# An antibody Fv against the loops of a DUF7448 domain

A single tyrosine stands out on this face of the DUF7448 domain-containing protein. It sits in a loop, and both chains of the starting antibody Fv gather around it. An aspartate and two adjacent cysteines lie nearby, and a glutamate-rich stretch of strand and loop completes the site.

The target sequence, possibly one domain of a larger protein, is: MRIKEINDYYILFDNGGILTYSHEQDCCENNYADFKAIDDIAKACEFNEFLIFEEVAGSGFRFGNVGKMVFVPCYSEQNGYYSSMIEIIYNGERVTWVECELIEYD

The starting Fv is: VH: QITLKESGPTLVKPTQTLTLTCTVSGFSLTSHSVNWIRQPPGKALEWLGVINHLGRTRYNAAFMSRLTITKDNSKNQVVLTMNNMDPVDTATYYCARLVSKSPDGDESYWGQGTLVTVSS VL: DIQMTQSPSSLSASVGDRVTITCKASQDIYKVLAWYQQKPGKAPKLLIYDASTRATGVPDRFSGSGYGTDFTFTISSLQPEDIATYFCQQLYGYSWTFGQGTKLEIK

This is the structural model for those sequences.
């Protein structure tokens, strides 16, 4: 399968598979996966349907097949008071938790 | 059981560098931040700074020119270094894991504190 | 930096009284405020965070409220063991500043 569409909120595969993230919002943090960071390599990516997901704590996550993994950076924009966690969801199921990279307010 | 304990000299001369070590137990420095807070005798608490689980720091602007916080995750130690000590820096120094919205963050844990006297 | 101003600086009350302490932030901190109790010679103990959420094991006579810049801490029925200094702390900003404290005494 190949990546069909990438936006701020999801990666859509050509077989209808969808990769997204979820975060329970508090007042003042912004936690997200930067799916657009892989936009330049998306056309070159082809995977079998059995994706592996792997947290890279404090940075993001990898997904793909053995020997063919793609890194998605994840960020938490906050002051350190809030949770920096997001859950990664593939086809409606949580596949991993990710501790995002902490970014302080500008 | 979560504990933090401050150790180091209790008497420092003006202009000298203070080095305090916070030894933690019952949690990992790779999953929680540690803060340094001080309290001059009979006065308010002053937040000095924090080192997060990834080793990144934030400092109170009033102290940042002479303050460094470092850690060694394998030794469960967080180290405060404060240069150019002055008698006004006489205070009880605490290390603490403060409340946060992270998992396991709904409580604070403080060391007992150590009084540091800066006197000529 | 965000300045936190507590009122009153000191307070004397009788056992069973309702006690109210206020804290004012120099700018909007939403609900990101904690309240601490500190007894002489001891480290502070967390009572309230997020303006109104009691920490684990804190008696329900302690409560907090507020949003934005104006915050209130209340002891509904003062007990003898509540003699302490009380501090607010904001956790919204870059520096996590404390109020100057309110010393509570029993008449």
């Amino acid at each position: 399968m190949r990546i069909k569409e990438i936006n701020d909120y999801y990666i859509l595969f050509d077989n209808g598979g969808i990769l997204t993230y979820s975060h329970e919002q508090d007042c003042c943090e912004n936690n997200y996966a930067d799916f657009k960071a892989i936009d330049d390599i998306a056309k070159a990516c082809e995977f079998n349907e059995f994706l592996i997901f792997e947290e890279v704590a404090g940075s993001g996550f990898r997904f793909g097949n053995v020997g063919k993994m793609v890194f998605v950076p994840c960020y938490s924009e906050q002051n350190g008071y809030y949770s920096s966690m997001i859950e990664i969801i593939y086809n409606g199921e949580r596949v991993t938790w990710v501790e995002c990279e902490l970014i302080e307010y500008d | 059981q979560i504990t933090l304990k401050e150790s180091g000299p209790t008497l420092v001369k003006p202009t000298q560098t203070l080095t305090l070590t916070c030894t933690v137990s019952g949690f990992s420095l790779t999953s929680h931040s540690v803060n340094w807070i001080r309290q001059p005798p009979g006065k308010a608490l002053e937040w000095l700074g924090v080192i997060n689980h990834l080793g990144r720091t934030r400092y109170n602007a009033a102290f940042m020119s002479r303050l460094t916080i470092t850690k060694d995750n394998s030794k469960n130690q967080v180290v405060l270094t404060m240069n150019n000590m002055d008698p006004v820096d006489t205070a009880t120094y605490y290390c603490a894991r403060l409340v946060s919205k992270s998992p396991d963050g709904d409580e604070s844990y403080w060391g007992q504190g150590t009084l540091v006297t800066v006197s000529s | 930096d965000i300045q936190m101003t507590q009122s009153p600086s000191s307070l004397s009350a009788s056992v069973g009284d309702r006690v109210t302490i206020t804290c004012k932030a120099s700018q909007d901190i939403y609900k990101v405020l904690a309240w601490y109790q500190q007894k002489p010679g001891k480290a502070p103990k967390l009572l309230i965070y997020d303006a109104s959420t009691r920490a684990t094991g804190v008696p329900d006579r302690f409560s907090g409220s507020g949003y934005g810049t104006d915050f209130t801490f209340t002891i509904s029925s003062l007990q003898p063991e509540d003699i302490a200094t009380y501090f607010c702390q904001q956790l919204y900003g870059y520096s996590w500043t404390f109020g100057q404290g309110t010393k509570l005494e029993i008449k």

All structures and binding changes here come from computation, and none from the bench. Residues are numbered sequentially along each chain, without an antibody numbering scheme. Each mutant is built from and compared with the incumbent, the best design up to that point.

The tyrosine is target Y81. Heavy-chain S100 and K101 and light-chain V32, L91 and W96 rest against it, and light-chain D50 hydrogen-bonds to it. CDR-H2 reaches target E99, L102 and E104, while CDR-L1 covers target D26, C27 and C28.

## The tyrosine loop and its flanking charges

The mutant with light-chain V32I and G93S, set against the target, shows a predicted loss in affinity. In the incumbent, V32 lies against target Y81 and G93 just grazes target N79. Both replacements add bulk beside this loop, so crowding is plausible, but the mutant cannot be placed reliably and the two effects cannot be separated.

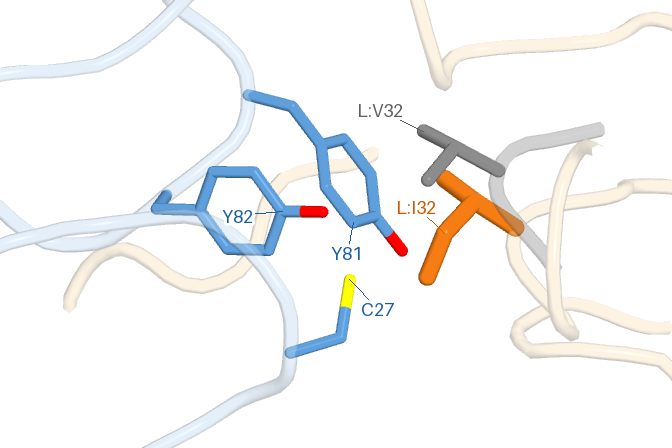
Light-chain V32I beside target C27, Y81 and Y82, with the old side chain gray, the new one orange and the target residues blue. Only one of the repeated predictions is pictured each time, with dashes for its possible hydrogen bonds; only those that persist from model to model count as bonds in the text.

When heavy-chain S100M and K101V are applied, contact with the target should weaken sharply. Both original residues touch target Y81. K101 also forms a salt bridge with target D26, lies along target Y82 and shares a backbone hydrogen bond with Y81. No dependable pose emerges for the mutant. Valine cannot supply the salt bridge, and methionine may be too large for the space serine occupies.

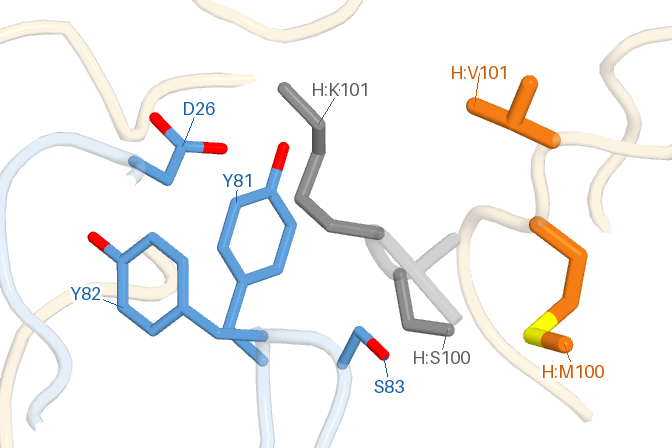
Heavy-chain S100M and K101V, laid onto the earlier design's pose, with target D26, Y81, Y82 and S83.

Heavy-chain R58S with light-chain Y92R is predicted to make the Fv a less potent binder than the incumbent. R58 ties two parts of the site together, pairing with target E104 and hydrogen-bonding to the backbone of target N79. Y92 covers target C28 and bonds to N79 through its own backbone. The mutant's placement is uncertain, but serine lacks the reach and charge of arginine, and losing the ring over C28 may add to the cost.

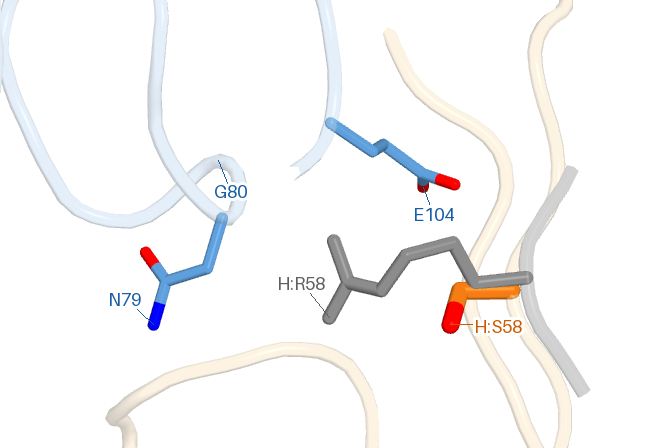
Heavy-chain R58S, superposed on the earlier design's pose, with target N79, G80 and E104.

Heavy-chain K101D, on its own, gives a computed loss in affinity. The lysine that pairs with target D26 and stretches along Y81 and Y82 becomes a short acid. There is no trustworthy structure to inspect, but the natural inference is that attraction to D26 turns into repulsion and some packing goes too. The starting Fv remains the incumbent.

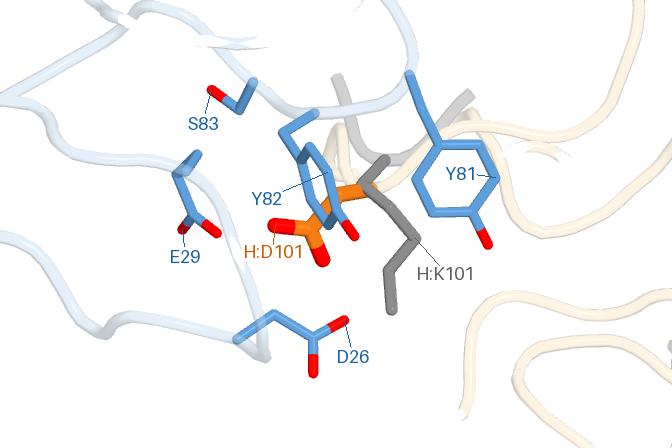
Heavy-chain K101D among target D26, E29, Y81, Y82 and S83.

## The cysteine pair and the acidic strand

With heavy-chain S100D and light-chain Y30D applied, binding is expected to strengthen. D100 touches target Y81 as the serine does, while D30 keeps the tyrosine's contact with target C27 and gives up C28. Elsewhere, light-chain Y94 gains target N79, and light-chain W96 slips off Y81. These contacts do not readily explain why two added acids help against an acidic site, and neither can be credited alone. Both are carried forward.

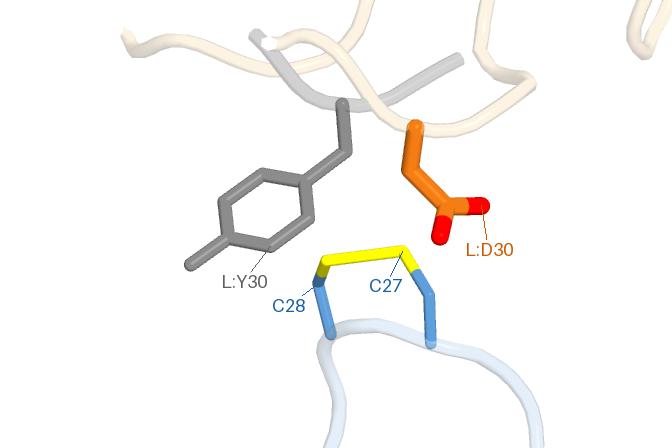
Light-chain Y30D next to target C27 and C28.

Heavy-chain H53R leaves the Fv, by prediction, about as potent a binder as the incumbent. The histidine at this stage rests on target L102. Arginine keeps that contact and extends to target E99, forming a salt bridge. The charges match, but the pairing may only repay the cost of ordering and desolvating a long side chain. The incumbent keeps its histidine.

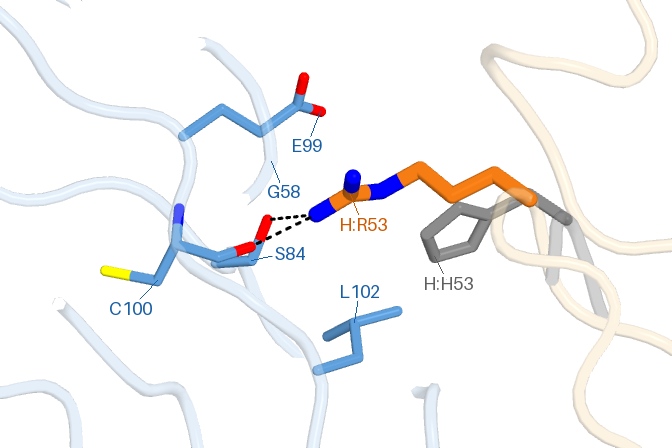
Heavy-chain H53R with target S84, E99, C100 and L102.

## Where the two chains meet around target N79 and Y81

For heavy-chain V99T, the prediction is a large loss in affinity. V99 only brushes target Y81, so its direct contact does not explain the result, and the mutant has no reliable pose. Threonine has nearly the shape of valine, with a hydroxyl in place of a methyl. Perhaps this position supports the conformation of CDR-H3 and tolerates little change.

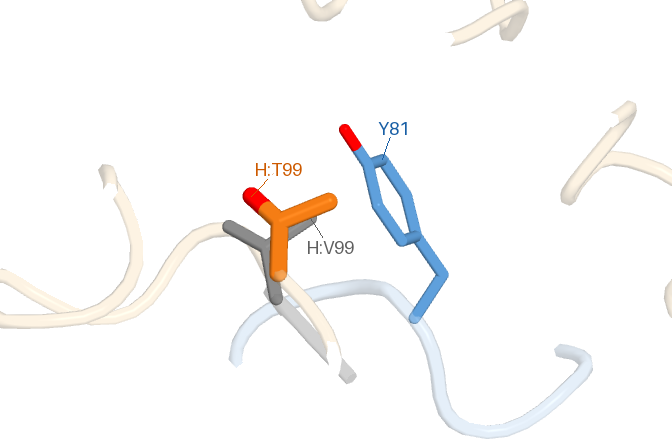
Heavy-chain V99T near target Y81.

When heavy-chain D100V and light-chain Y92F go in together, the modelled hold on the target weakens greatly. In the incumbent, D100 meets target Y81, and Y92 meets target C28 and N79. Phenylalanine could in principle preserve both the ring contact and the backbone hydrogen bond, which casts some suspicion on the branched, nonpolar valine. Without a credible pose, though, the missing tyrosine hydroxyl cannot be excused.

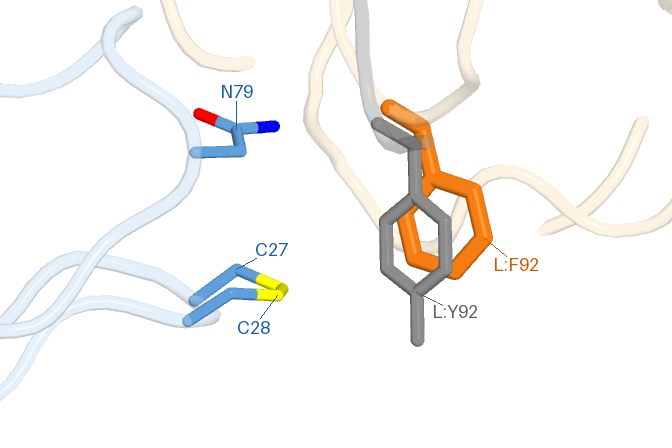
Light-chain Y92F with target C27, C28 and N79.

Light-chain Y94W and W96Y are expected to render the Fv less potent at binding. Y94 lies against target N79 and Y105, and W96 against target N79 and G80. The swap keeps both positions aromatic, yet the complex can no longer be modelled with confidence. Ring size and shape probably matter at one or both.

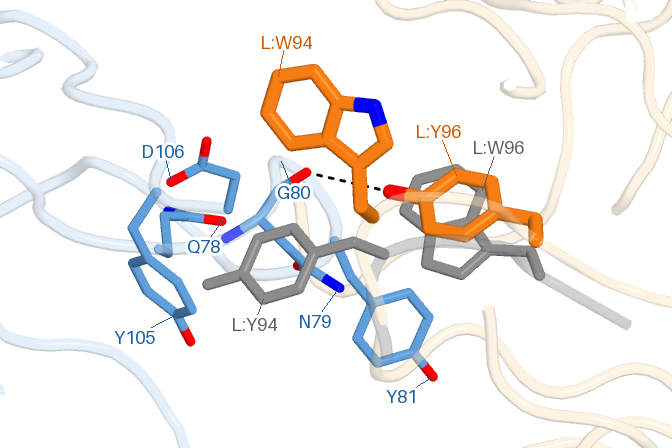
Light-chain Y94W and W96Y with target Q78, N79, G80, Y81, Y105 and D106.

The mutant combining heavy-chain V99L and light-chain L91E shows a steep drop in computed affinity. V99 makes only glancing contact with target Y81, whereas L91 presses on that tyrosine and makes a backbone hydrogen bond to target N79. The new arrangement is unresolved. A carboxylate in this largely nonpolar setting is probably costly, and the larger leucine may also disturb CDR-H3.

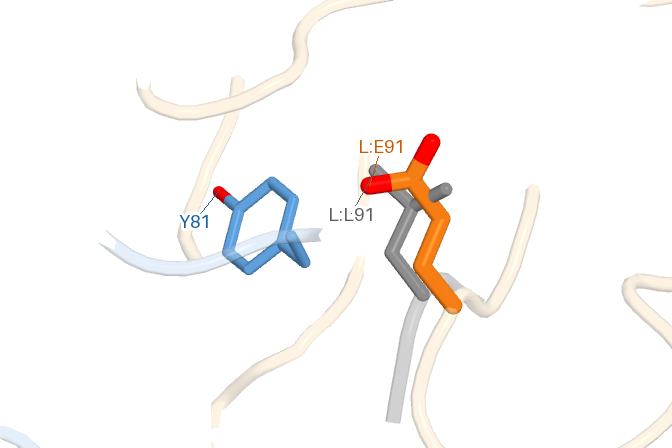
Light-chain L91E, laid onto the earlier design's pose, beside target Y81.

Once heavy-chain R58Y and light-chain D50S are applied, binding is predicted to weaken severely. D50 sits close to the like-charged target D26, so removing it might seem helpful, but it also hydrogen-bonds to target Y81. Tyrosine at heavy-chain 58 cannot reproduce the salt bridge to target E104. With no firm pose, it is only an inference that these losses outweigh any relief of repulsion. The incumbent still carries just heavy-chain S100D and light-chain Y30D.

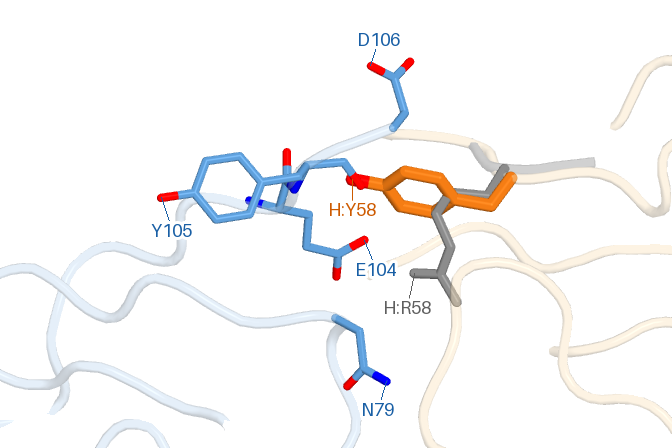
Heavy-chain R58Y, superposed on the earlier design's pose, with target N79, E104, Y105 and D106.

## CDR-L1 and the stretch from target E99 to E104

Heavy-chain L54M with light-chain V32I makes the Fv a more potent binder in the prediction. L54 scarcely reaches target L102, while methionine settles against both E101 and L102. I32 keeps target Y81 and adds C27 and Y82, although light-chain K31 loses its salt bridge to target D26. Fuller packing at either position could account for the gain, and both replacements are kept. The earlier loss involving V32I may therefore reflect its partner, G93S, or the different background.

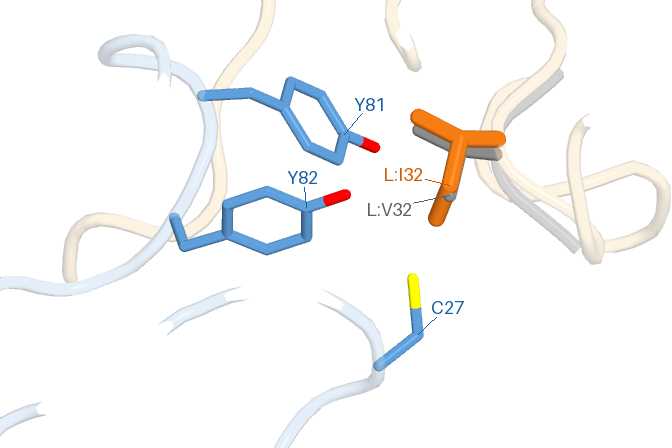
Light-chain V32I with target C27, Y81 and Y82.

Heavy-chain S33R, tested alone, brings a predicted gain in affinity. The serine has no consistent contact with the target. Arginine reaches from CDR-H1 to lie against target G80, hydrogen-bond to its backbone and form a salt bridge with target E104. Like heavy-chain R58, it links the tyrosine loop to that glutamate, which seems to outweigh heavy-chain M54 losing touch with target E101. R33 joins the incumbent.

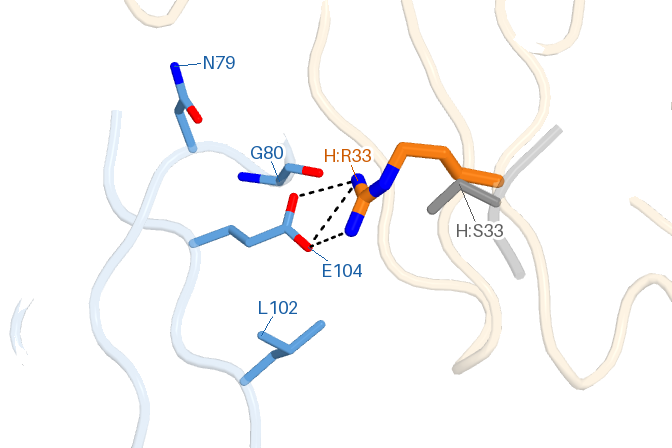
Heavy-chain S33R with target N79, G80, L102 and E104.

When heavy-chain H53R and D100G are combined, binding is expected to weaken. R53 retains target L102 and adds a salt bridge to target E99 and a hydrogen bond to the backbone of target C100. Heavy-chain R56 also gains a salt bridge to target E101, and heavy-chain K101 picks up target S83. Against all this, G100 nearly loses target Y81, and glycine may loosen CDR-H3 as well. The pair is not kept.

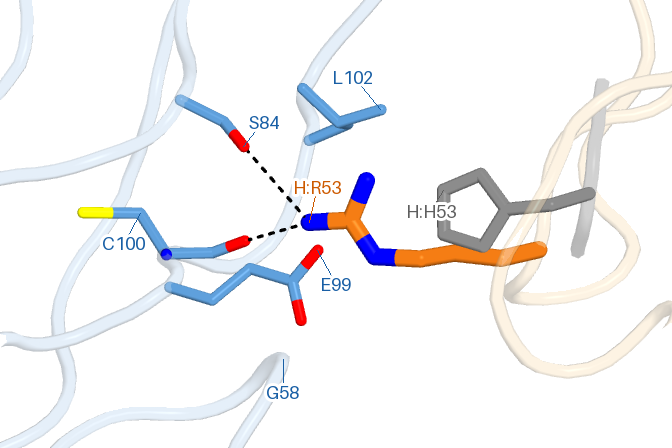
Heavy-chain H53R near target G58, S84, E99, C100 and L102.

Heavy-chain H53R by itself is predicted to render the Fv more potent at binding than the incumbent. Where histidine touches only target L102, arginine also pairs with target E99 and hydrogen-bonds to target S84 and the C100 backbone. Heavy-chain N52 gains L102, and heavy-chain M54 recovers target E101. The replacement is kept, and the comparison points to D100G as the liability in the preceding mutant. Since H53R is neutral on the earlier background, its value seems to depend on the intervening replacements, which may position it for the extra hydrogen bonds.

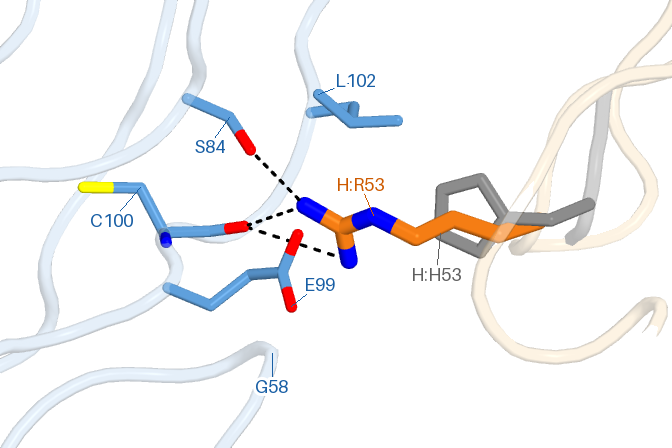
Heavy-chain H53R among target G58, S84, E99, C100 and L102.

## The whole interface

The best design carries heavy-chain S33R, H53R, L54M and S100D, with light-chain Y30D and V32I. Its predicted binding is far better than that of the starting Fv, though confidence in the modelled interface is only moderate.

Its sequence is: VH: QITLKESGPTLVKPTQTLTLTCTVSGFSLTSHRVNWIRQPPGKALEWLGVINRMGRTRYNAAFMSRLTITKDNSKNQVVLTMNNMDPVDTATYYCARLVDKSPDGDESYWGQGTLVTVSS VL: DIQMTQSPSSLSASVGDRVTITCKASQDIDKILAWYQQKPGKAPKLLIYDASTRATGVPDRFSGSGYGTDFTFTISSLQPEDIATYFCQQLYGYSWTFGQGTKLEIK

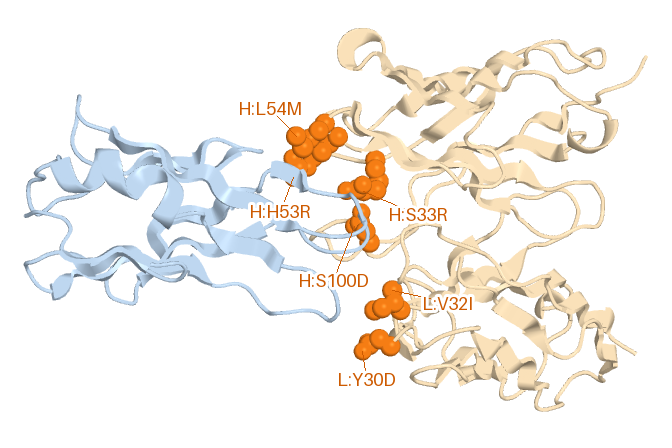
The whole final complex, with the target pale blue, the Fv pale orange and the side chains that differ from the start as orange spheres.

The predictions favor a close-fitting enclosure for target Y81: nonpolar light-chain I32, L91 and W96, a hydrogen-bond partner at light-chain 50, and aspartate rather than glycine at heavy-chain 100. Heavy-chain 101 is best left a lysine, long enough to lie along target Y81 and Y82 and positive to meet D26. Light-chain tyrosines 92 and 94 extend the footprint over the target cysteines, N79 and Y105.

Along the acidic stretch, the predictions favor arginines that combine a salt bridge with a hydrogen bond to the target backbone: heavy-chain 33 and 58 at target E104, and heavy-chain 53 at target E99. Heavy-chain R56 holds the backbone of target L102, and a flexible, nonpolar methionine at heavy-chain 54 packs alongside.

The clearest things to avoid are an acid at heavy-chain 101, glycine at heavy-chain 100 and threonine in place of heavy-chain V99, despite that valine's slight contact. On the weaker evidence of paired replacements, the predictions also disfavor removing heavy-chain R58, putting a charge at light-chain 91 and swapping the rings at light-chain 94 and 96.